# A nanobody against a Mesorhizobium DUF6894 protein

The target was a DUF6894 domain-containing protein from *Mesorhizobium*.

Target sequence: MTEADMPRYFFDSGDHQHLVEDNTGLECEGIEAARNAAVEGLTELAKDELKGPDGQQLIMDIRDESGRKVLRLRLSLVIEPLEVNAVSPTSNEDETRRRG

Starting nanobody, numbered sequentially rather than by an antibody scheme: QVQLQESGGGLVQAGGSLRLSCTTSGFDQDGFIVSWFRQAPGEEREFVGAIRERSGRTYYADSVKGRFTISRDNAKNTFYLQMNSLKTEDTAVYYCAARYLFPGRSYSAEDFQYWGQGTQVTVSS

Predicted starting complex, target first:
Amino acid sequence: MTEADMPRYFFDSGDHQHLVEDNTGLECEGIEAARNAAVEGLTELAKDELKGPDGQQLIMDIRDESGRKVLRLRLSLVIEPLEVNAVSPTSNEDETRRRG
Amino acid sequence: QVQLQESGGGLVQAGGSLRLSCTTSGFDQDGFIVSWFRQAPGEEREFVGAIRERSGRTYYADSVKGRFTISRDNAKNTFYLQMNSLKTEDTAVYYCAARYLFPGRSYSAEDFQYWGQGTQVTVSS
């Protein structure tokens, strides 16, 4: 397959209130390749954009050449505090089972 | 509208230093890259360096590593290019440019959507 024959996909990104439109796009061998590119792009965006535990959600929408939205990716970080035994070793059901 | 404005260009002797500024406005969200490019007469625009707006992570062309430093003043939405140990080969029009983080894009000039007007830097021997 030559690069010249590959479909082009567009990757709009942002949060649930506002997406920035991708007007240039990227040639990908198909929707699975576009999804993989979007996963990589969203993780790169997350390294710069996610600031805290409050469930900020990053979104990336994939559009095809016809302008149709074909896939949405969502990425969020959920931080769950784990209660630990403080002073007494009395039973705390969360103490021995840590959720990952 | 996204707007970029360079300043700080001028004439400097070889071995000297100069600091360029790029003031940005109009971005709708975080997650953009600010880059410096330069262009000598008759040449294509050459990547100089970039900074990720939020993280501050920087990248440099090999020809300027160790001599140029990109930084940011968060309070003023201003990005700086500190140029040290200048050489006559650094003479060019310097542009600041910006883009959002979309998959598969590079630091080539054609992948940047927003451009300033440029500022001349002349390094004399």
């Amino acid at each position: 397959m030559t690069e010249a024959d590959m479909p082009r996909y567009f990757f709009d990104s942002g949060d649930h209130q506002h997406l920035v439109e991708d007007n240039t796009g990227l040639e990908c061998e198909g929707i699975e390749a576009a999804r993989n590119a979007a996963v990589e792009g969203l993780t790169e965006l997350a390294k710069d954009e996610l600031k805290g535990p409050d469930g900020q959600q990053l979104i990336m929408d994939i559009r095809d050449e016809s302008g149709r939205k074909v896939l949405r990716l969502r990425l969020s970080l959920v931080i769950e505090p784990l209660e630990v035994n403080a002073v007494s070793p009395t039973s705390n059901e969360d103490e021995t089972r840590r959720r990952g | 509208q996204v707007q970029l404005q360079e300043s700080g260009g001028g004439l400097v002797q070889a071995g000297g230093s100069l600091r360029l500024s790029c003031t940005t406005s109009g971005f709708d969200q975080d997650g953009f890259i600010v880059s410096w490019f330069r262009q000598a007469p008759g040449e294509e625009r050459e990547f100089v360096g970039a900074i990720r707006e939020r993280s501050g992570r920087t990248y440099y062309a090999d020809s300027v590593k160790g001599r140029f430093t990109i930084s940011r003043d968060n309070a003023k939405n201003t990005f700086y290019l500190q140029m040290n140990s200048l050489k006559t080969e650094d003479t060019a029009v310097y542009y600041c440019a910006a883009r959002y983080l979309f998959p598969g894009r590079s630091y080539s000039a054609e992948d940047f959507q927003y451009w300033g007007q440029g500022t001349q830097v002349t390094v004399s021997s």

Every structure and outcome described here was computed, and none was measured in an experiment.

## The three binding loops

The first variant carried Phe32→Trp in the binder's CDR1, where phenylalanine had no consistent contact with the target. It was inferior by the score, so the starting design remained the baseline, the best design so far. No reliable binding pose emerged, and the contacts did not explain the loss.

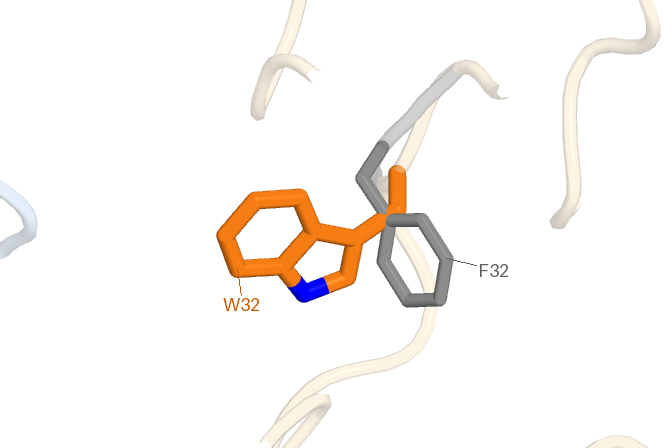
Phe32→Trp is overlaid on the baseline pose, with the old side chain in gray and the new one in orange; target residues, blue in close-ups, are too distant to appear here. Here and below, any dashes link polar atoms that lie close in one sampled model; only those that persist from model to model count as bonds in the text.

In CDR2, Arg54→Leu replaced an arginine that lay against target Glu49, formed a salt bridge with it and hydrogen-bonded to its backbone. The substitution was predicted to weaken binding greatly, and the complex could not be modelled with confidence. Leucine probably failed to supply the positive charge that suited this acidic spot.

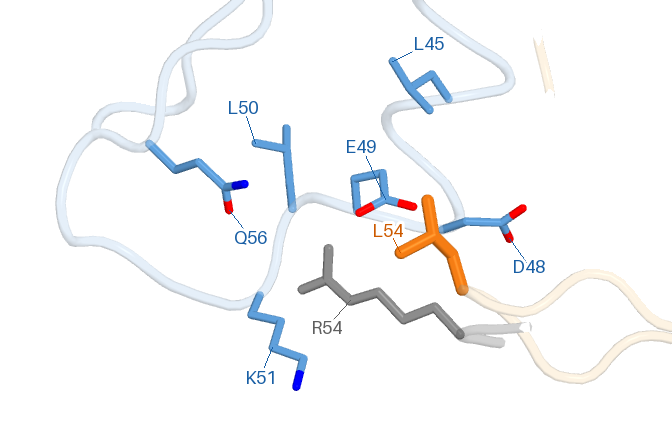
Arg54→Leu is overlaid on the baseline pose near target Leu45, Asp48 and Glu49.

Pro103→Gly altered a CDR3 residue nestled against target Phe11 and Met60, on strands, and the helical Ala37 and Gly41. This was computed to be highly unfavorable. The variant had no dependable pose, but glycine would be expected both to vacate a nonpolar hollow and to loosen the loop.

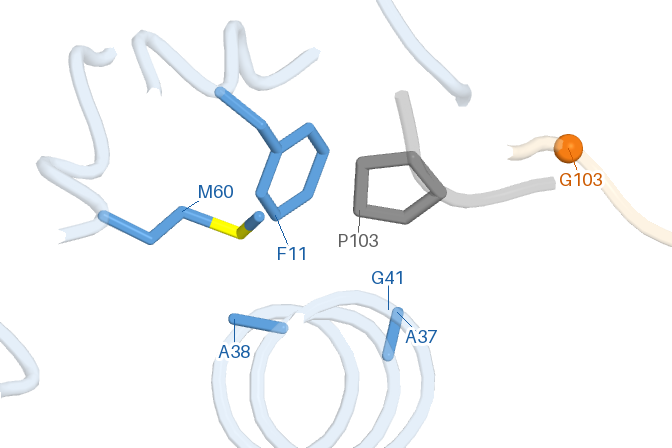
Pro103→Gly is superimposed on the baseline pose among target Phe11, Ala37, Gly41 and Met60.

Further along CDR3, Arg105→Ser exchanged a side chain that formed a salt bridge with target Asp22 and hydrogen bonds to Thr24 and the backbone of Gly25. By the score, the variant was far inferior, and its placement was uncertain. Serine can form hydrogen bonds, but it is uncharged and was probably too short to reach this target loop.

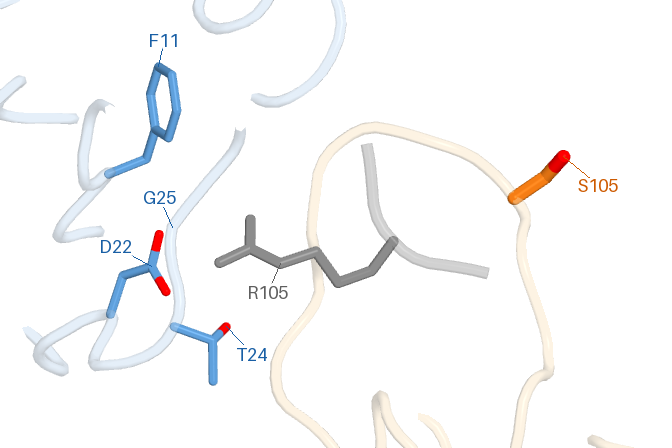
Arg105→Ser is laid onto the baseline pose beside target Asp22, Thr24 and Gly25.

Gly31→Glu added a side chain to a CDR1 residue whose backbone hydrogen-bonded to target Glu49. Binding was predicted to weaken sharply, and no convincing pose remained. The new carboxylate may have repelled Glu49, or the loop may have needed a backbone shape that glycine adopts easily.

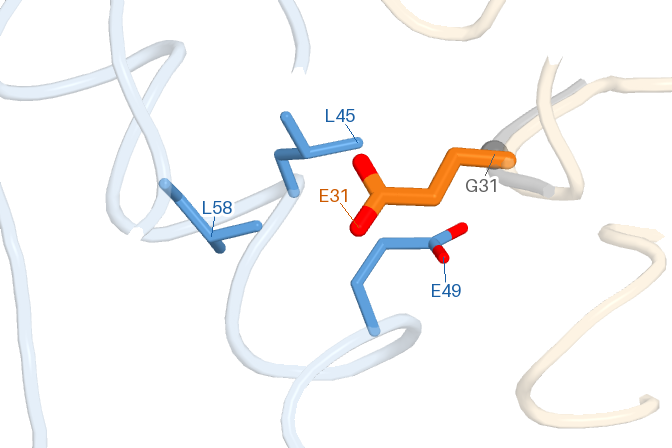
Gly31→Glu is overlaid on the baseline pose with target Leu45, Glu49 and Leu58.

Tyr100→Ala changed a CDR3 residue that rested against target Val20. The computed effect was strongly unfavorable. Although the new arrangement was unclear, a methyl group probably could not cover the valine as the aromatic ring had.

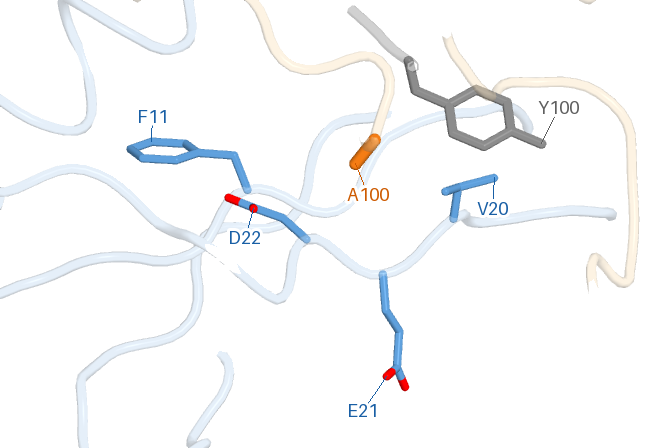
Tyr100→Ala is shown with target Phe11, Val20, Glu21 and Asp22.

## CDR1 and the middle of CDR3

Gln29→Tyr, also made in the starting design, replaced a glutamine that hydrogen-bonded to the backbone of target Ser13 and touched Val20. The variant was superior by the score and became the baseline. Tyr29 lay against target Gly14, and binder Phe102 gained contact with Ser13. Glycine leaves its backbone exposed to a flat ring, and this packing may have outweighed the lost hydrogen bond.

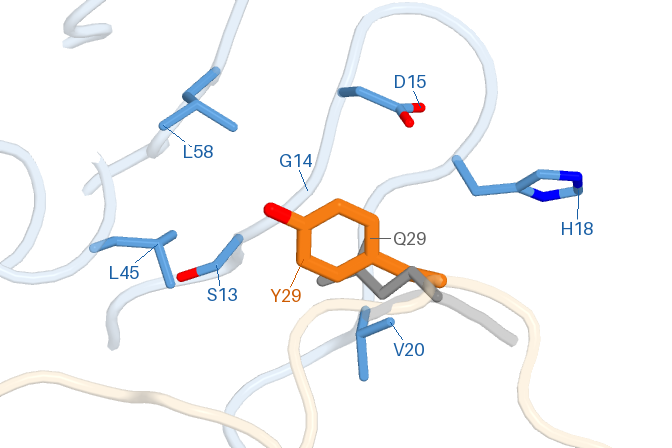
Gln29→Tyr appears beside target Ser13, Gly14, His18 and Val20.

Pro103→Leu put a larger nonpolar side chain where proline, in this baseline, met target Phe11, Ala37 and Met60. It was predicted to weaken binding severely, and no trustworthy pose was found. Nonpolar character alone was apparently not enough: leucine may have crowded the hollow, and like glycine it lacks proline's backbone restraint.

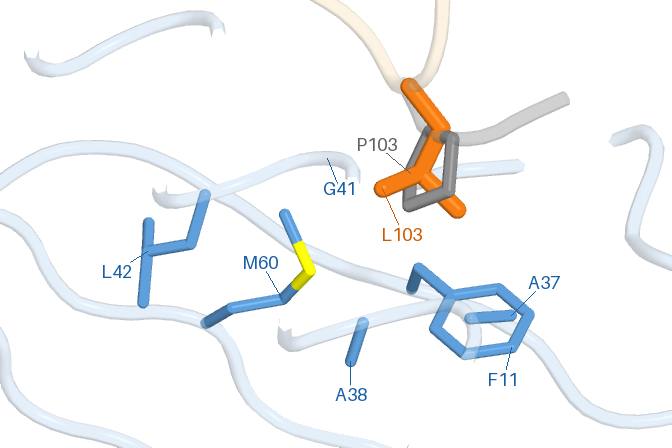
Pro103→Leu is shown among target Phe11, Ala37, Gly41, Leu42 and Met60.

Asp30→Ser changed a CDR1 aspartate that sat close to target Glu49, another negatively charged residue. The substitution was computed to be favorable and was carried forward with Tyr29. Ser30 only grazed Glu49, so the gain probably came from relieving repulsion rather than from a new attraction.

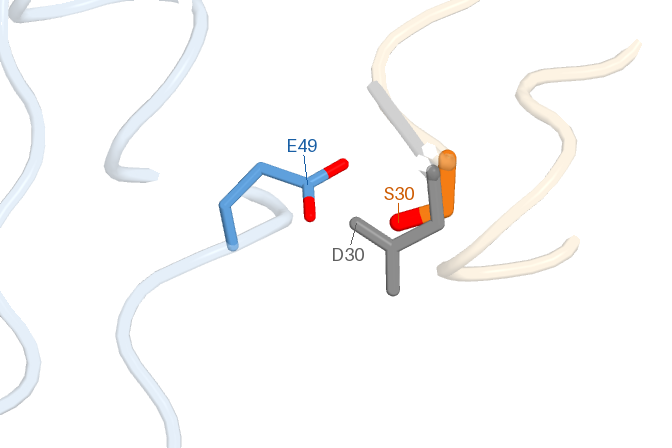
Asp30→Ser is shown next to target Glu49.

Asp28→Thr/Arg105→Gly altered two loops together. Binder Asp28 lightly brushed target His18 and Val20, while Arg105 engaged target Asp22, Thr24 and Gly25. The pair was far inferior by the score and yielded no reliable pose. Losing the arginine was a plausible cause, given the serine result at that position, but the effect of Thr28 could not be separated.

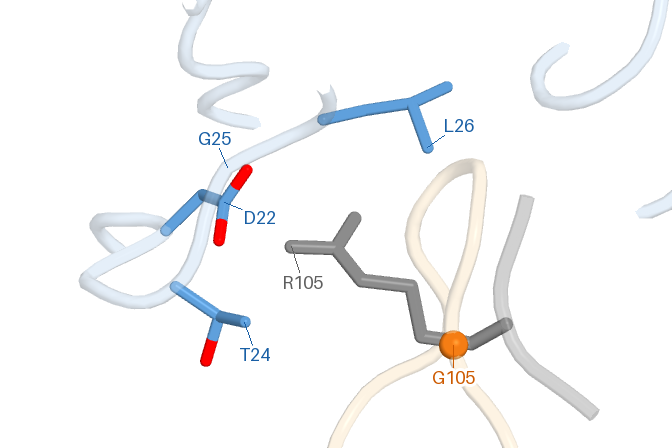
The Arg105→Gly substitution is shown with target Asp22, Thr24, Gly25 and Leu26.

Tyr29→Gln restored the starting residue where tyrosine now contacted target Gly14 and Val20. This was predicted to weaken binding, and the baseline kept Tyr29 and Ser30. The glutamine lay against target His18 and Val20, while binder Phe102 lost its contact with Ser13. That reversal supported the idea that the tyrosine ring helped CDR3 settle against the target in this setting.

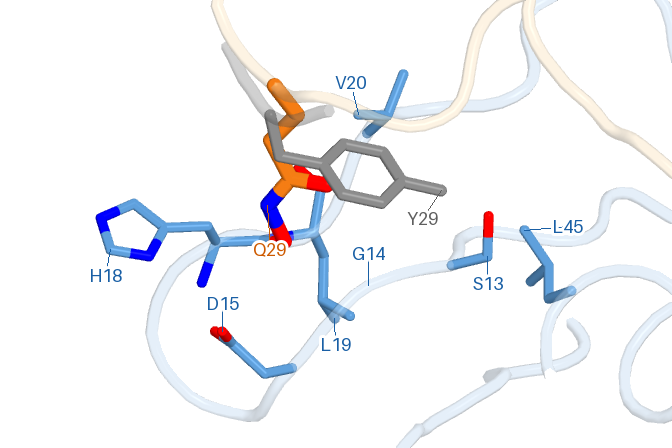
Tyr29→Gln appears with target Ser13, Gly14, His18 and Val20.

## Rings facing the target's strands and loops

Pro103→Gly was next made in the baseline containing Tyr29 and Ser30, where proline touched target Phe11, Ala37, Gly41 and Met60. The result was again computed to be highly unfavorable, with no credible pose. The gains in CDR1 apparently could not make up for proline's packing and stiffness.

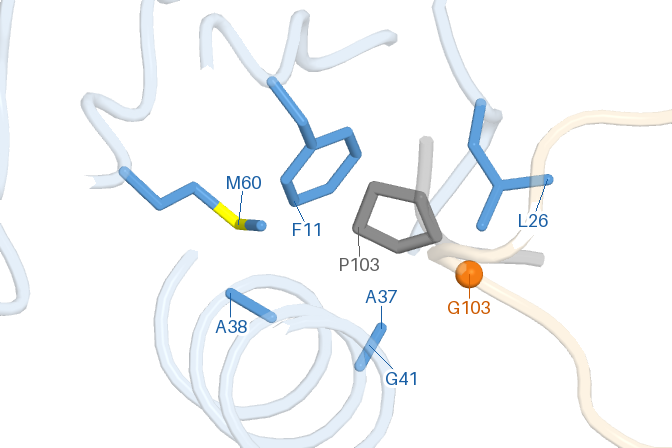
Pro103→Gly is shown with target Phe11, Leu26, Ala37, Gly41 and Met60.

At the neighboring position, Phe102→Asn replaced a ring that lay across target Ser13, Glu21 and Asp22. The score rated this variant far inferior, and its binding geometry was unresolved. Even polar residues offer backbone and methylene surfaces for packing, and a small amide probably could not cover them as phenylalanine had.

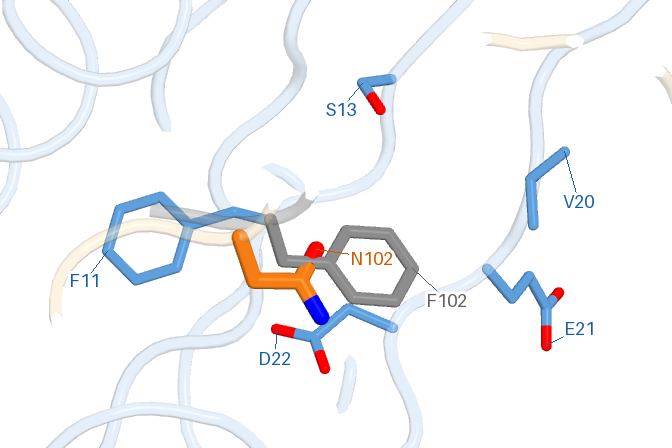
Phe102→Asn appears beside target Phe11, Ser13, Val20, Glu21 and Asp22.

Tyr29→Leu exchanged the ring contacting target Gly14 and Val20 for a branched aliphatic side chain. A large weakening of binding was predicted, and the binder could not be placed with confidence. Tyrosine and glutamine both have a flat group and a polar tip, so leucine may have had the wrong shape or polarity for this site.

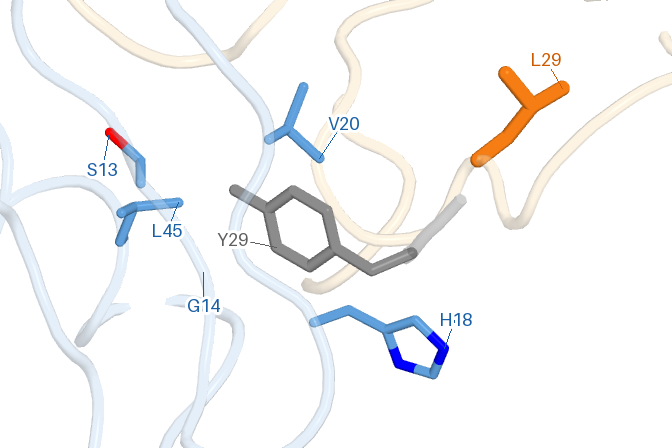
Tyr29→Leu is overlaid on the baseline pose near target Ser13, Gly14, His18 and Val20.

Tyr29→Gln/Phe32→Trp combined two CDR1 substitutions. Beforehand, Tyr29 touched target Gly14 and Val20, while Phe32 had no persistent partner on the target. The combination was superior by the score, and the baseline now carried Gln29, Ser30 and Trp32.

Gln29 hydrogen-bonded to the backbone of target His18 and lay against His18 and Val20, and Trp32 also reached Val20. Elsewhere, binder Ser30, Tyr100 and Leu101 gained packing against target Glu49, Ser13 and Glu44, respectively. Since Tyr29→Gln alone had been unfavorable in the same baseline, Trp32 made the difference, perhaps by helping to enclose Val20. Yet tryptophan had been unfavorable in the first variant, which differed from this one only in having Asp30. Its benefit therefore seemed to depend on that neighbor, possibly because serine let the loop settle nearer Glu49.

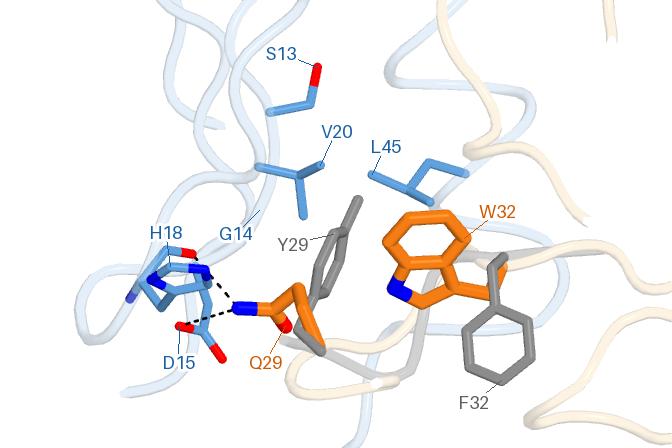
Tyr29→Gln/Phe32→Trp is shown with target Ser13, Gly14, His18, Val20 and Leu45.

## The target's helical surface

Pro103→Leu was made in this new baseline, with proline still seated against target Phe11, Ala37, Gly41 and Met60. It was computed to be strongly unfavorable and gave no dependable pose. A smaller and a larger residue had now each fared badly in different backgrounds, suggesting a need for proline's compact, rigid ring.

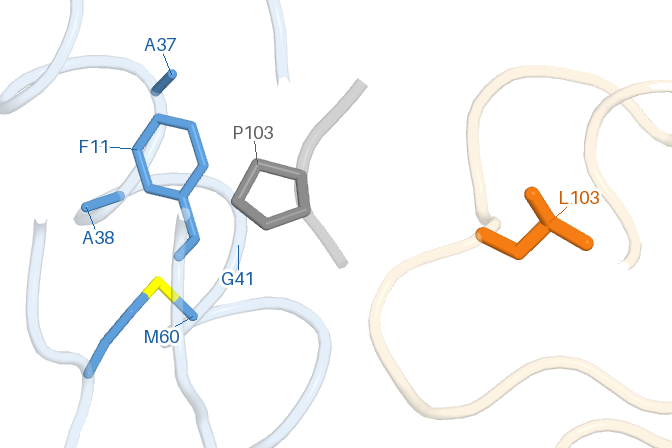
Pro103→Leu is superimposed on the baseline pose among target Phe11, Ala37, Ala38, Gly41 and Met60.

Arg54→Tyr replaced an arginine that, in this baseline, rested against target Glu49 without a salt bridge. The variant was far inferior by the score. Tyr54 lay against target Asp48 instead, and binder Arg52 lost a hydrogen bond to the backbone of target Glu44. Together with the leucine result, this suggested that positive charge mattered beside the acidic helix even without a direct ion pair.

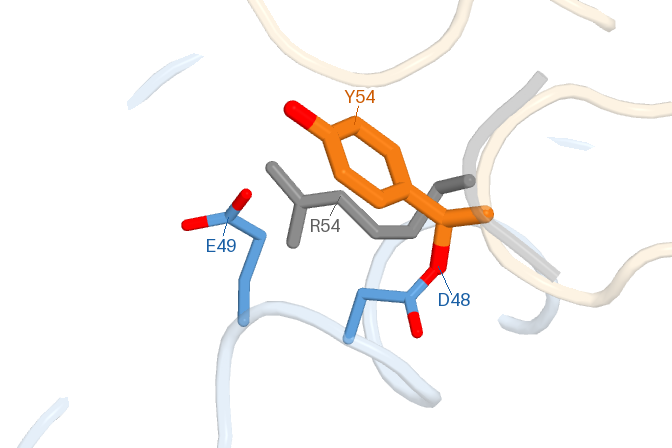
Arg54→Tyr is shown near target Asp48 and Glu49, with the baseline binder laid onto the variant's pose.

Leu101→Gly changed a CDR3 residue in contact with target Glu44 and Leu45. It was predicted to weaken binding greatly, leaving the pose uncertain. Glycine probably gave up the nonpolar packing against the helix and also made the loop more flexible.

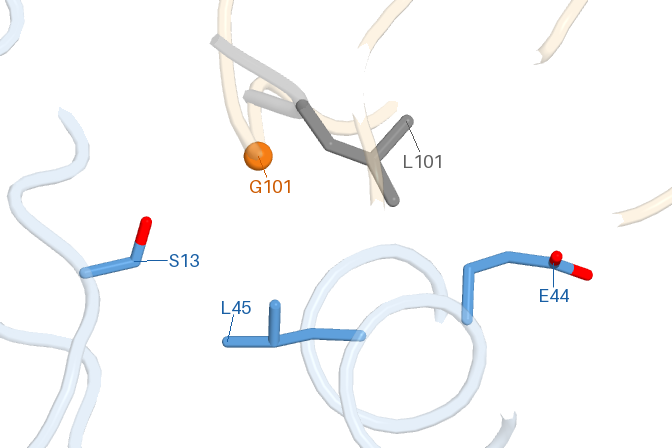
Leu101→Gly appears with target Ser13, Glu44 and Leu45.

## The interface as a whole

The best design came from the Tyr29→Gln/Phe32→Trp variant. Because position 29 had returned to glutamine, it differed from the start only by Asp30→Ser/Phe32→Trp. It was far superior to the start by the score, and its interface was predicted with moderate confidence.

Final sequence: QVQLQESGGGLVQAGGSLRLSCTTSGFDQSGWIVSWFRQAPGEEREFVGAIRERSGRTYYADSVKGRFTISRDNAKNTFYLQMNSLKTEDTAVYYCAARYLFPGRSYSAEDFQYWGQGTQVTVSS

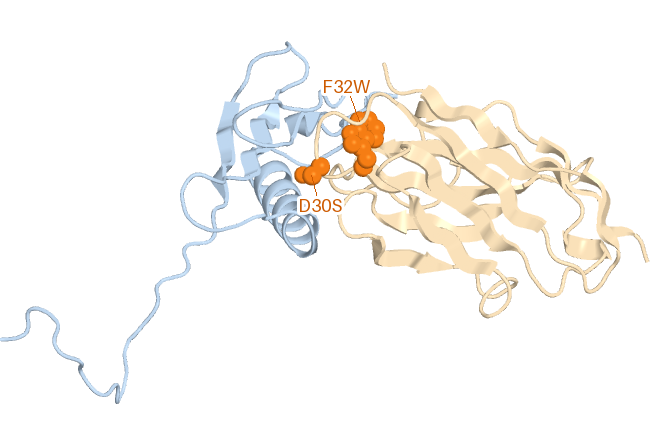
The whole final complex is shown with the target in pale blue, the binder in pale orange and the side chains that differ from the start as orange spheres.

The predictions favored a CDR3 that packed closely against the target. Pro103 supplied a compact ring against target Phe11, Ala37, Gly41 and Met60, and Leu101 laid a nonpolar side chain on the helix. The aromatic Tyr100 and Phe102 covered the surface around target Ser13 and Val20, while the long, positive Arg105 reached target Asp22, Thr24 and Gly25.

Opposite the target's acidic Glu44, Asp48 and Glu49, the predictions favored arginine at binder position 54, a neutral serine at 30 and glycine at 31. Binder Arg52 and Arg57 also formed modelled salt bridges there, and Ser55 a hydrogen bond, although none of these was varied. Near target His18 and Val20, the preferred pairing was Gln29 with Trp32, alongside Ser30. With Phe32, tyrosine was preferred at 29, and Tyr29 with Trp32 was never tested.

The predictions argued against acidic side chains at binder positions 30 and 31, leucine at 29, uncharged replacements for Arg54 or Arg105, smaller residues at 100 to 102, and either shrinking or enlarging Pro103.